The starting design is a 125-residue nanobody directed at a DUF2132 domain-containing protein. In this document, every structure and every effect on binding comes from computation, not from experiment.

Target sequence: MPEFRSKDPLHGVTLERILVELVEFYGWEELARRVNVRVFQHDPTVPSGLKFLRKTPWAREKVEQLYRHMLREHPR

Starting nanobody: QVQLVESGGGLVQAGGSLRLSCAASGRTSSLNRMGWFRQAPGKEREFVAAINLNVGITYYADSVKGRFTISRDNAKNTVYLQMNSLKPEDTAVYYCAAQRAGRPGIKSPDDYDYWGQGTQVTVSS

This is the structural model for those sequences.
Amino acid sequence: MPEFRSKDPLHGVTLERILVELVEFYGWEELARRVNVRVFQHDPTVPSGLKFLRKTPWAREKVEQLYRHMLREHPR
Amino acid sequence: QVQLVESGGGLVQAGGSLRLSCAASGRTSSLNRMGWFRQAPGKEREFVAAINLNVGITYYADSVKGRFTISRDNAKNTVYLQMNSLKPEDTAVYYCAAQRAGRPGIKSPDDYDYWGQGTQVTVSS
């Protein structure tokens, strides 16, 4: 059975890259509103956000979904 | 709601250096990128450089790479453009510009929400 995830646009993209690109596009304020996690609300940094997302599968999934949305709406 | 004030322009000989400053005031927390455009007489306003205020990523026009450096001081709500190895073709009015979050474009004047008054840079041979 072929794995559908092999066509995932996030294949080979690190979580750090995803977060940096989201912050670069949205800024922390709008990113916090869209994902709604406290680590993005209070003195956020890329390292602190990554630490949280690596431990928090539901938040990581939200971040990955938002990244897919951003790529669909603003192709490179 | 956001005001941008440039300073540091002037007359300089070719090969020389200038440092431009742009201080932002007002509702600066909404800003995501700031940068510089320039306009020479008879030409369209063109992109020079930009910096992301949240992650510090920088963008440069090819014509200035290696000679110009953009930087930020978020505590002062100020961005700087260090211009080295200046050439007569760098002569223009330099404008500070700022954009809110969620803008996909970086290098068009239409991508920017707020503008300064401009500061003249003249490079003599």
């Amino acid at each position: 059975m072929p794995e559908f995830r092999s066509k995932d646009p996030l294949h080979g993209v690190t979580l750090e890259r995803i977060l940096v690109e989201l912050v670069e596009f949205y800024g922390w304020e709008e990113l916090a509103r869209r994902v709604n996690v406290r680590v993005f609300q209070h003195d956020p940094t890329v390292p602190s956000g990554l630490k949280f997302l690596r431990k928090t599968p539901w938040a990581r999934e939200k971040v990955e979904q938002l990244y897919r949305h951003m790529l669909r709406e603003h192709p490179r | 709601q956001v005001q941008l004030v440039e300073s540091g322009g002037g007359l300089v000989q070719a090969g020389g250096s200038l440092r431009l400053s742009c201080a932002a005031s007002g509702r600066t927390s909404s800003l995501n990128r700031m940068g510089w455009f320039r306009q020479a007489p008879g030409k369209e306003r063109e992109f020079v450089a930009a910096i992301n205020l949240n992650v510090g990523i920088t963008y440069y026009a090819d014509s200035v790479k290696g000679r110009f450096t953009i930087s930020r001081d978020n505590a002062k709500n100020t961005v700087y453009l260090q211009m080295n190895s200046l050439k007569p073709e760098d002569t223009a009015v330099y404008y500070c510009a700022a954009q809110r979050a969620g803008r996909p474009g970086i290098k068009s004047p239409d991508d920017y929400d707020y503008w300064g008054q401009g500061t003249q840079v003249t490079v003599s041979s």

Residues are numbered sequentially along each chain, not by an antibody scheme. The nanobody sits where a target helix ends, turns at G27 and gives way to another helix. In binder CDR1, N32 hydrogen-bonds to the backbone of target E24 and F25, and R33 forms a salt bridge with E24. From the CDR2 region, N52 and Y59 hydrogen-bond to target E24, V55 rests against target V23 and E24, and N54 lies against target G27 and W28. In CDR3, A101 meets target Y26, G102 makes a backbone-to-backbone hydrogen bond with target F25, and P104 leans on F25.

All substitutions are in the binder. Each design is built from and compared with the template, the best design so far.

Q: Is A101->K predicted to leave binding intact?

A: No, it is predicted to impair binding severely. Alanine in this CDR3 position fits against target Y26, but with lysine the nanobody cannot be placed reliably. A long, charged side chain may simply lack room here.

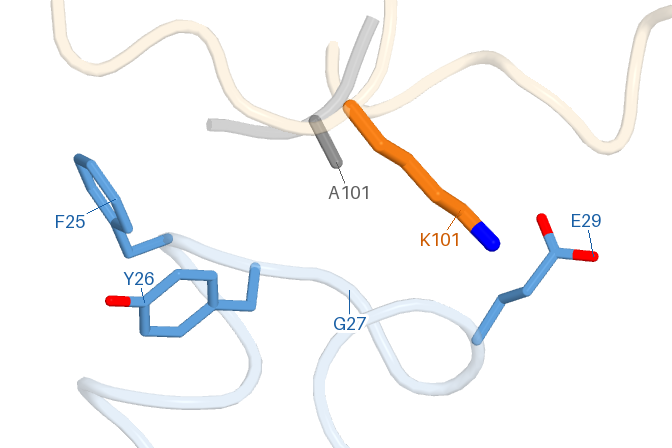
A101->K is overlaid on the template's pose near target F25, Y26, G27 and E29, with the old side chain gray, the new one orange and target residues blue. These views use one predicted model apiece and draw its polar contacts as dashes; the text follows the consensus of the predictions, so the two can differ.

Q: Please excuse the basic question, but what does R33->H do to predicted affinity?

A: It reduces it sharply. The CDR1 arginine forms a salt bridge with target E24, whereas the histidine design has no dependable pose. Histidine is shorter and mostly uncharged, so it probably cannot replace that pairing.

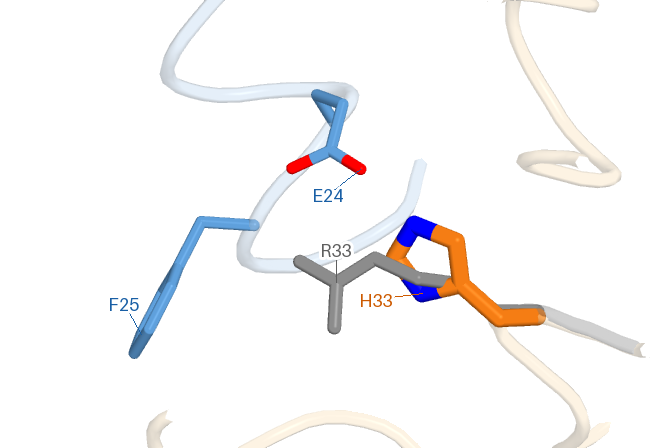
R33->H is overlaid on the template's pose beside target E24 and F25.

Q: Suppose someone swapped in N52->Y + R103->Q. Would that be an upgrade for binding?

A: No, a large predicted downgrade, with no trustworthy pose. Binder N52 hydrogen-bonds to both the backbone and side chain of target E24, while R103 only grazes target F25. A bulky ring in place of the closely fitted asparagine is the likelier cause, though the substitutions are not separated.

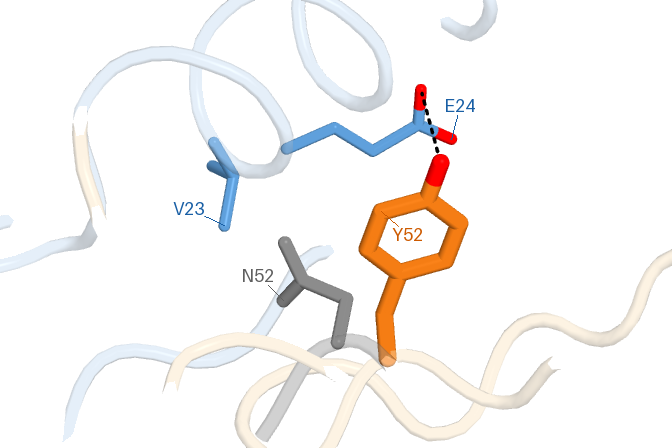
N52->Y is shown with target V23 and E24.

Q: Does the I57->F + G102->L design lose affinity for the target?

A: Yes, predicted affinity is lost. Binder F57 presses against target V20 and E24, which isoleucine only brushes. L102 keeps the backbone bond to target F25 and adds contact with F25 and Y26, and binder R27 gains a salt bridge with target E29. These gains do not explain the decline, but they show that more contact need not mean a better design.

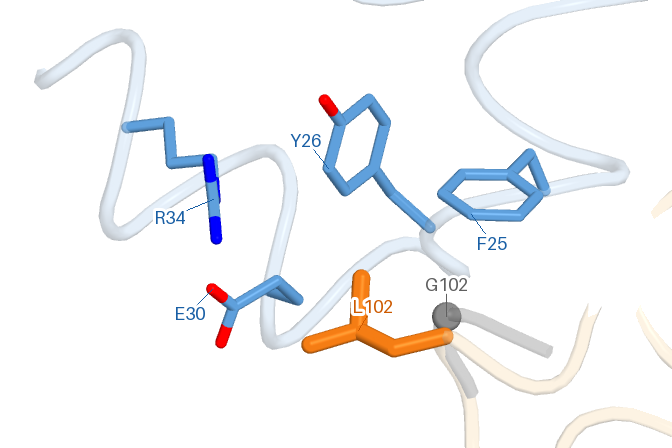
G102->L is shown with target F25, Y26, E30 and R34.

Q: Does the R33->Y + V55->P design bind less well than the template?

A: Yes, far less well by prediction, and its placement is uncertain. Tyrosine lacks the charge that pairs binder R33 with target E24. Proline replaces a valine resting on target V23 and E24, and could also distort CDR2. Either substitution might be responsible.

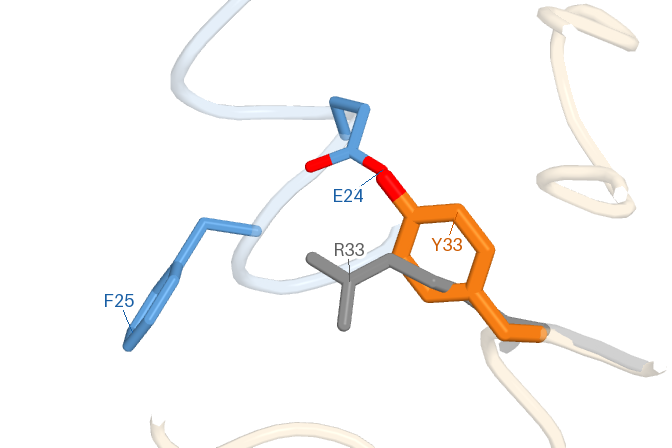
R33->Y is overlaid on the template's pose next to target E24 and F25.

Q: Is the I57->A design predicted to bind more strongly?

A: No, it appears to bind much more weakly, and no convincing pose emerges. Binder I57 has only slight contact with target V20 and E24, too little to account for such a drop. Its bulk may help hold CDR2 in shape.

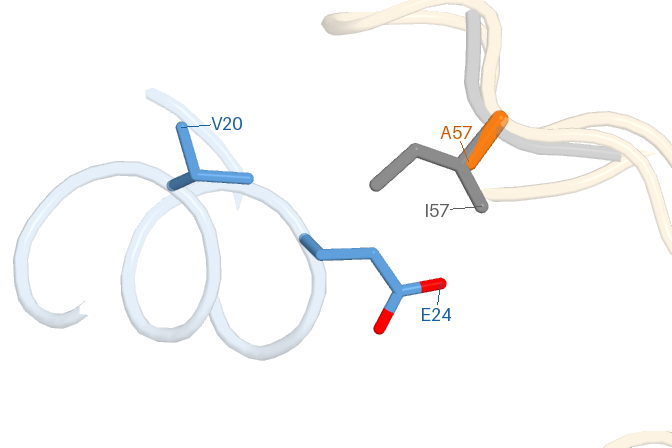
I57->A is overlaid on the template's pose near target V20 and E24.

Q: Does G102->A + K107->R leave binding intact?

A: Yes, and it is predicted to improve it. Binder A102 keeps the backbone bond to target F25 and now nestles against F25 and Y26. Position 107 makes no lasting target contact as lysine or arginine. A methyl group meeting the aromatic residues is a plausible explanation, but neither substitution is tested alone. Both enter the template.

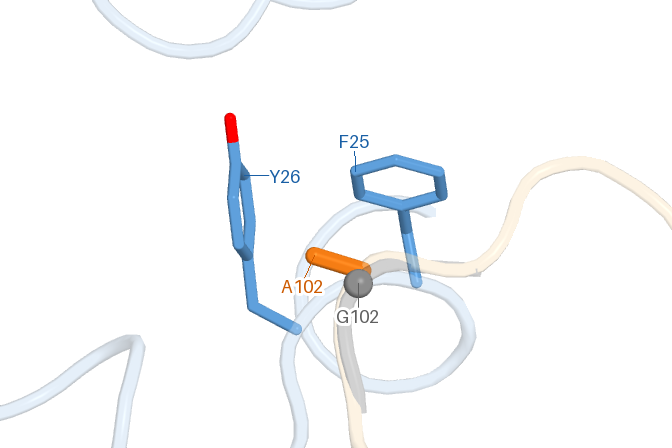
G102->A is shown with target F25 and Y26.

Q: What does R103->M do to predicted affinity?

A: It leaves it about the same. Arginine and methionine both merely skim target F25, which suggests that this CDR3 position does not need a positive charge. The template keeps arginine.

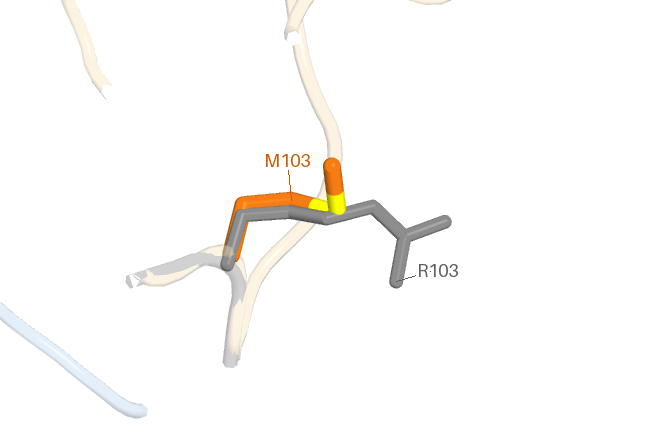
R103->M is shown, with no target residue near enough to draw.

Q: Suppose someone swapped in R103->F. Would that be an upgrade?

A: No, a steep predicted downgrade. Phenylalanine has the same glancing contact with target F25, so the contacts offer no explanation. Perhaps a rigid ring disturbs CDR3 where a flexible chain does not.

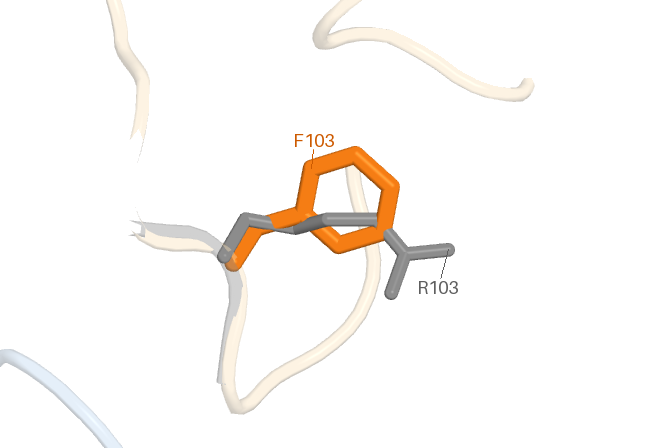
R103->F is shown, with no target residue in drawing range.

Q: Does the N54->T design lose affinity?

A: Yes, it is predicted to. The CDR2 asparagine lies against target G27 and W28, while threonine keeps W28 and trades G27 for V23. Its short, branched side chain may cover the turn between the helices less well.

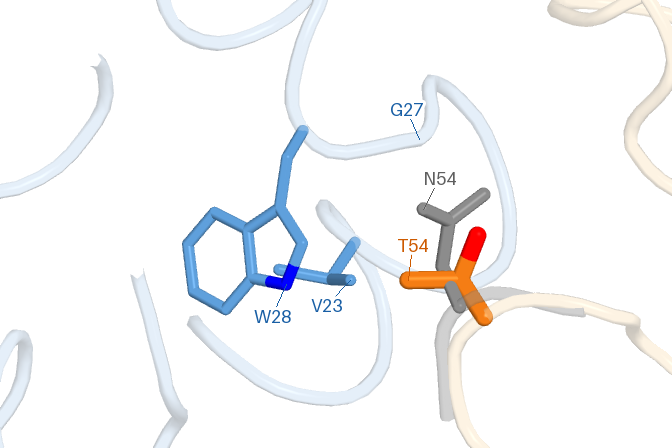
N54->T is shown with target V23, G27 and W28.

Q: Does the R33->Y + A102->H design bind less well than the template?

A: Yes, it is expected to bind far less well, and it has no reliable pose. Binder position 33 again loses the charge facing target E24, and histidine may crowd the spot where A102 meets target F25 and Y26. The blame cannot be divided.

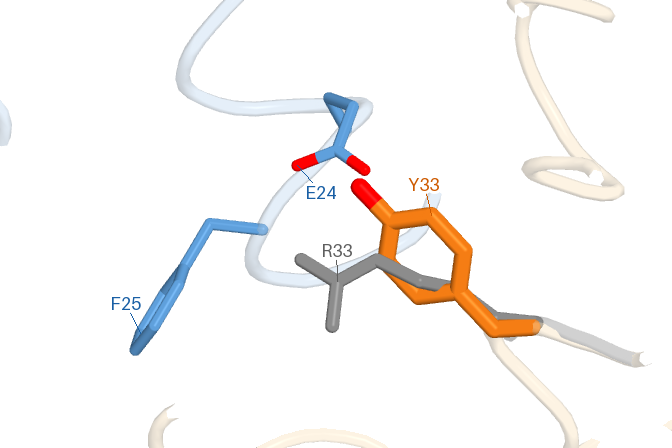
R33->Y is overlaid on the template's pose alongside target E24 and F25.

Q: Is the R103->K design predicted to bind more strongly?

A: No, it appears comparable. Lysine is long, flexible and positive like arginine, and has the same marginal contact with target F25. The template is unchanged.

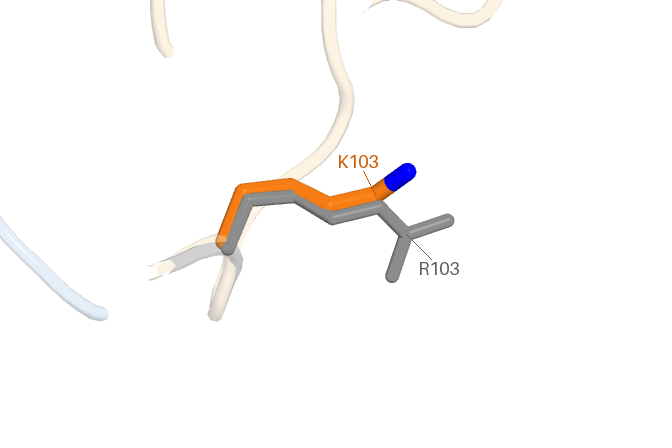
R103->K is shown, with no target residue close enough to include.

Q: Does N54->H leave binding intact?

A: Yes, and predicted binding improves. Histidine retains asparagine's contacts with target G27 and W28 and also reaches V23. Threonine reaches V23 but lets go of G27, so the advantage seems to lie in a flat ring spanning the whole patch. H54 joins the template.

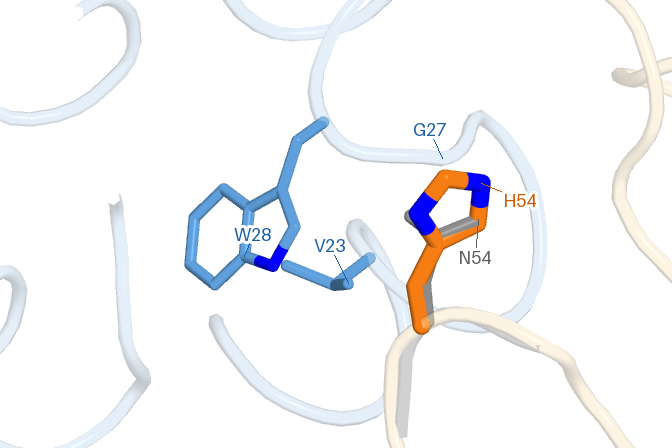
N54->H is shown with target V23, G27 and W28.

Q: What does G105->S do to predicted affinity?

A: It leaves it essentially alone. Neither glycine nor serine at this CDR3 position stays in touch with the target. Neighbouring P104, which in the current template rests against target H74, loses that contact at no evident cost. Glycine stays.

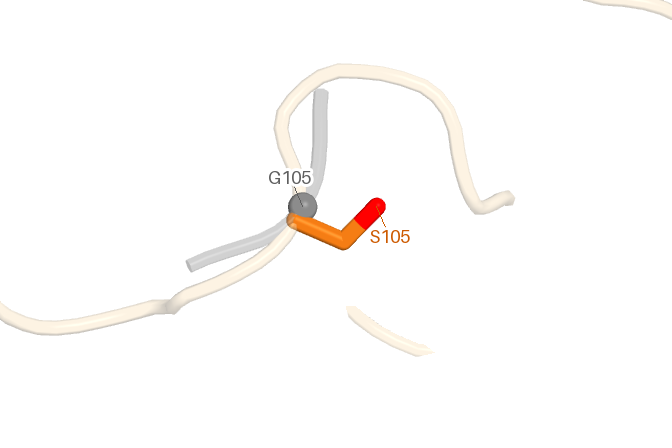
G105->S is shown, with no target residue near enough to draw.

Q: Suppose someone swapped in A101->G. Would that be an upgrade?

A: Yes, a predicted upgrade. Alanine sits against target Y26, while glycine only brushes F25 and Y26, but contacts shift elsewhere. In CDR1, S29 gains a hydrogen bond to target E29, N32 meets target G27, and R33 adds a bond to the backbone of target E24. Binder N52 loses its bond to the E24 side chain, and A102 loses its packing against target F25.

Removing the methyl group may let the nanobody settle into a better position, which fits the poor result with lysine here. G101 is carried forward.

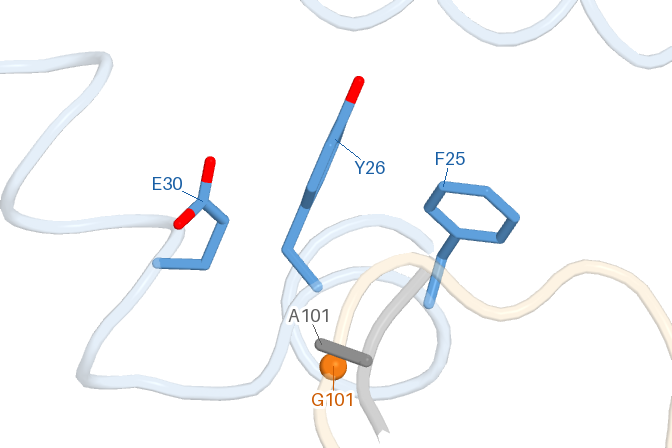
A101->G is shown with target F25, Y26 and E30.

Q: Does the R33->K design lose affinity?

A: Yes, predicted affinity falls steeply and the pose becomes unreliable. Binder R33 now engages both the side chain and the backbone of target E24. Lysine keeps the charge, so charge alone seems insufficient: arginine's reach and its broad hydrogen-bonding tip probably matter too.

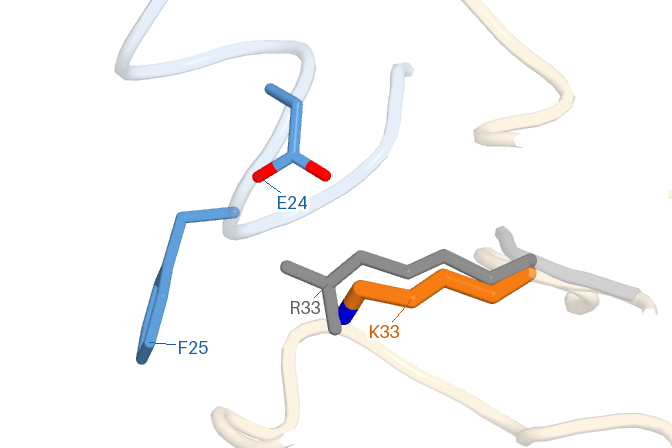
R33->K is overlaid on the template's pose by target E24 and F25.

Q: Does the S29->T + R103->N design bind less well than the template?

A: No, it is predicted to bind about as well. Threonine's hydroxyl preserves the hydrogen bond to target E29, and N103 grazes target F25 as arginine does. Binder R27 gains a salt bridge with target E29 and P104 gains contact with target F25, without a net benefit. Neither substitution is kept.

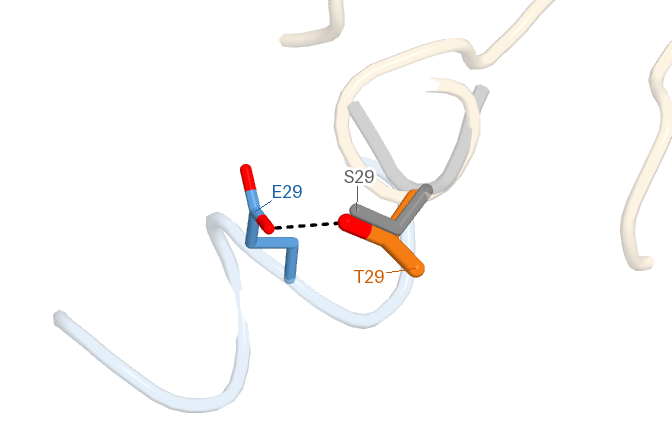
S29->T is shown with target E29.

Q: Is the P104->N design predicted to bind more strongly?

A: No, it appears to bind more weakly. Both side chains lie against target H74, and binder R27 gains a salt bridge with target E29, so the contacts do not reveal the cause. Proline's rigidity may help shape CDR3.

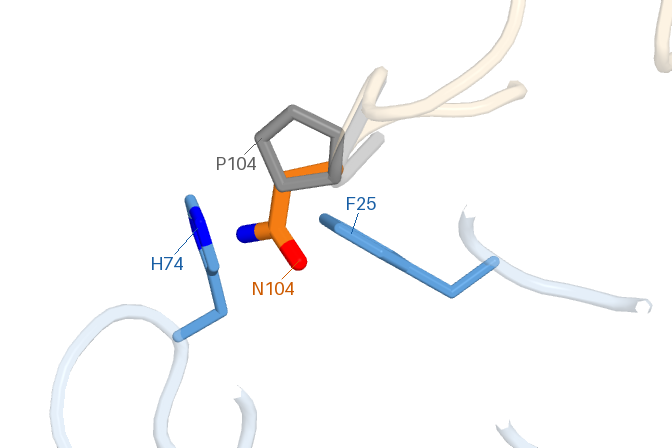
P104->N is shown with target F25 and H74.

Q: Does S29->R + N52->R leave binding intact?

A: No, it is predicted to impair binding badly, leaving no credible pose. Binder S29 hydrogen-bonds to target E29, and N52 fits against target E24 and bonds to its backbone. Arginines might seem natural partners for these glutamates, but may be too long for sites held by small polar residues. Their separate effects are unknown.

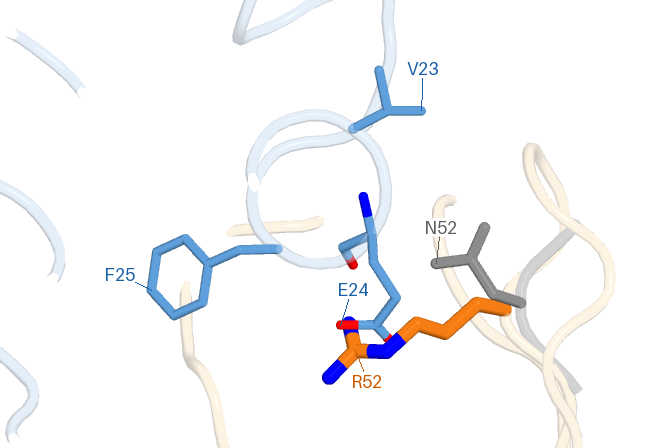
N52->R is overlaid on the template's pose near target V23, E24 and F25.

The best design overall carries N54->H + A101->G + G102->A + K107->R. It has a confidently modelled interface and is predicted to bind far better than the starting nanobody.

Final sequence: QVQLVESGGGLVQAGGSLRLSCAASGRTSSLNRMGWFRQAPGKEREFVAAINLHVGITYYADSVKGRFTISRDNAKNTVYLQMNSLKPEDTAVYYCAAQRGARPGIRSPDDYDYWGQGTQVTVSS

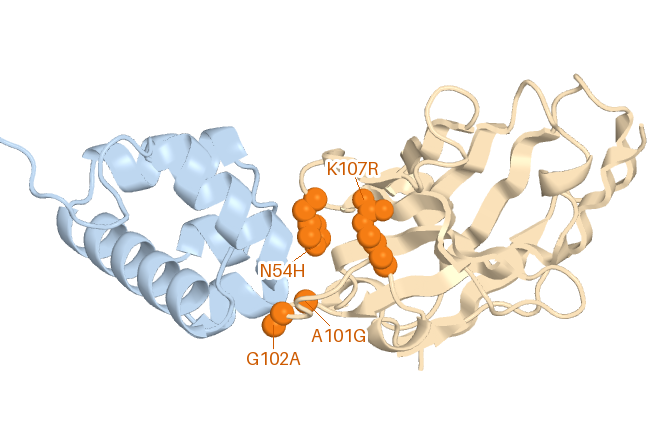
The final complex is shown with the target pale blue, the binder pale orange and the side chains that differ from the start as orange spheres.

The predictions favor a binder that surrounds target E24 and the helix end beside it. Binder R33 supplies the salt bridge, Y59 a side-chain hydrogen bond, and N32, R33 and N52 bonds to the target's backbone. Every design that replaces R33, even with lysine, fares much worse. So do those with a large residue at binder position 52, though always alongside another substitution.

Around this polar centre, the predictions favor histidine at binder position 54 to cover target V23, G27 and W28. The best design also keeps V55 against target V20, V23 and E24, and a small hydroxyl side chain at 29 for target E29. In CDR3, glycine is preferred at 101 and proline at 104, while alanine at 102 meets target Y26 and keeps the backbone bond to F25. The part played by binder R107 is unresolved.

On the same computed evidence, avoid lysine at binder position 101, threonine at 54, alanine at 57 and phenylalanine at 103, although 103 accepts methionine or lysine. This target appears to reward side chains of the right size and shape more than added bulk or extra contacts.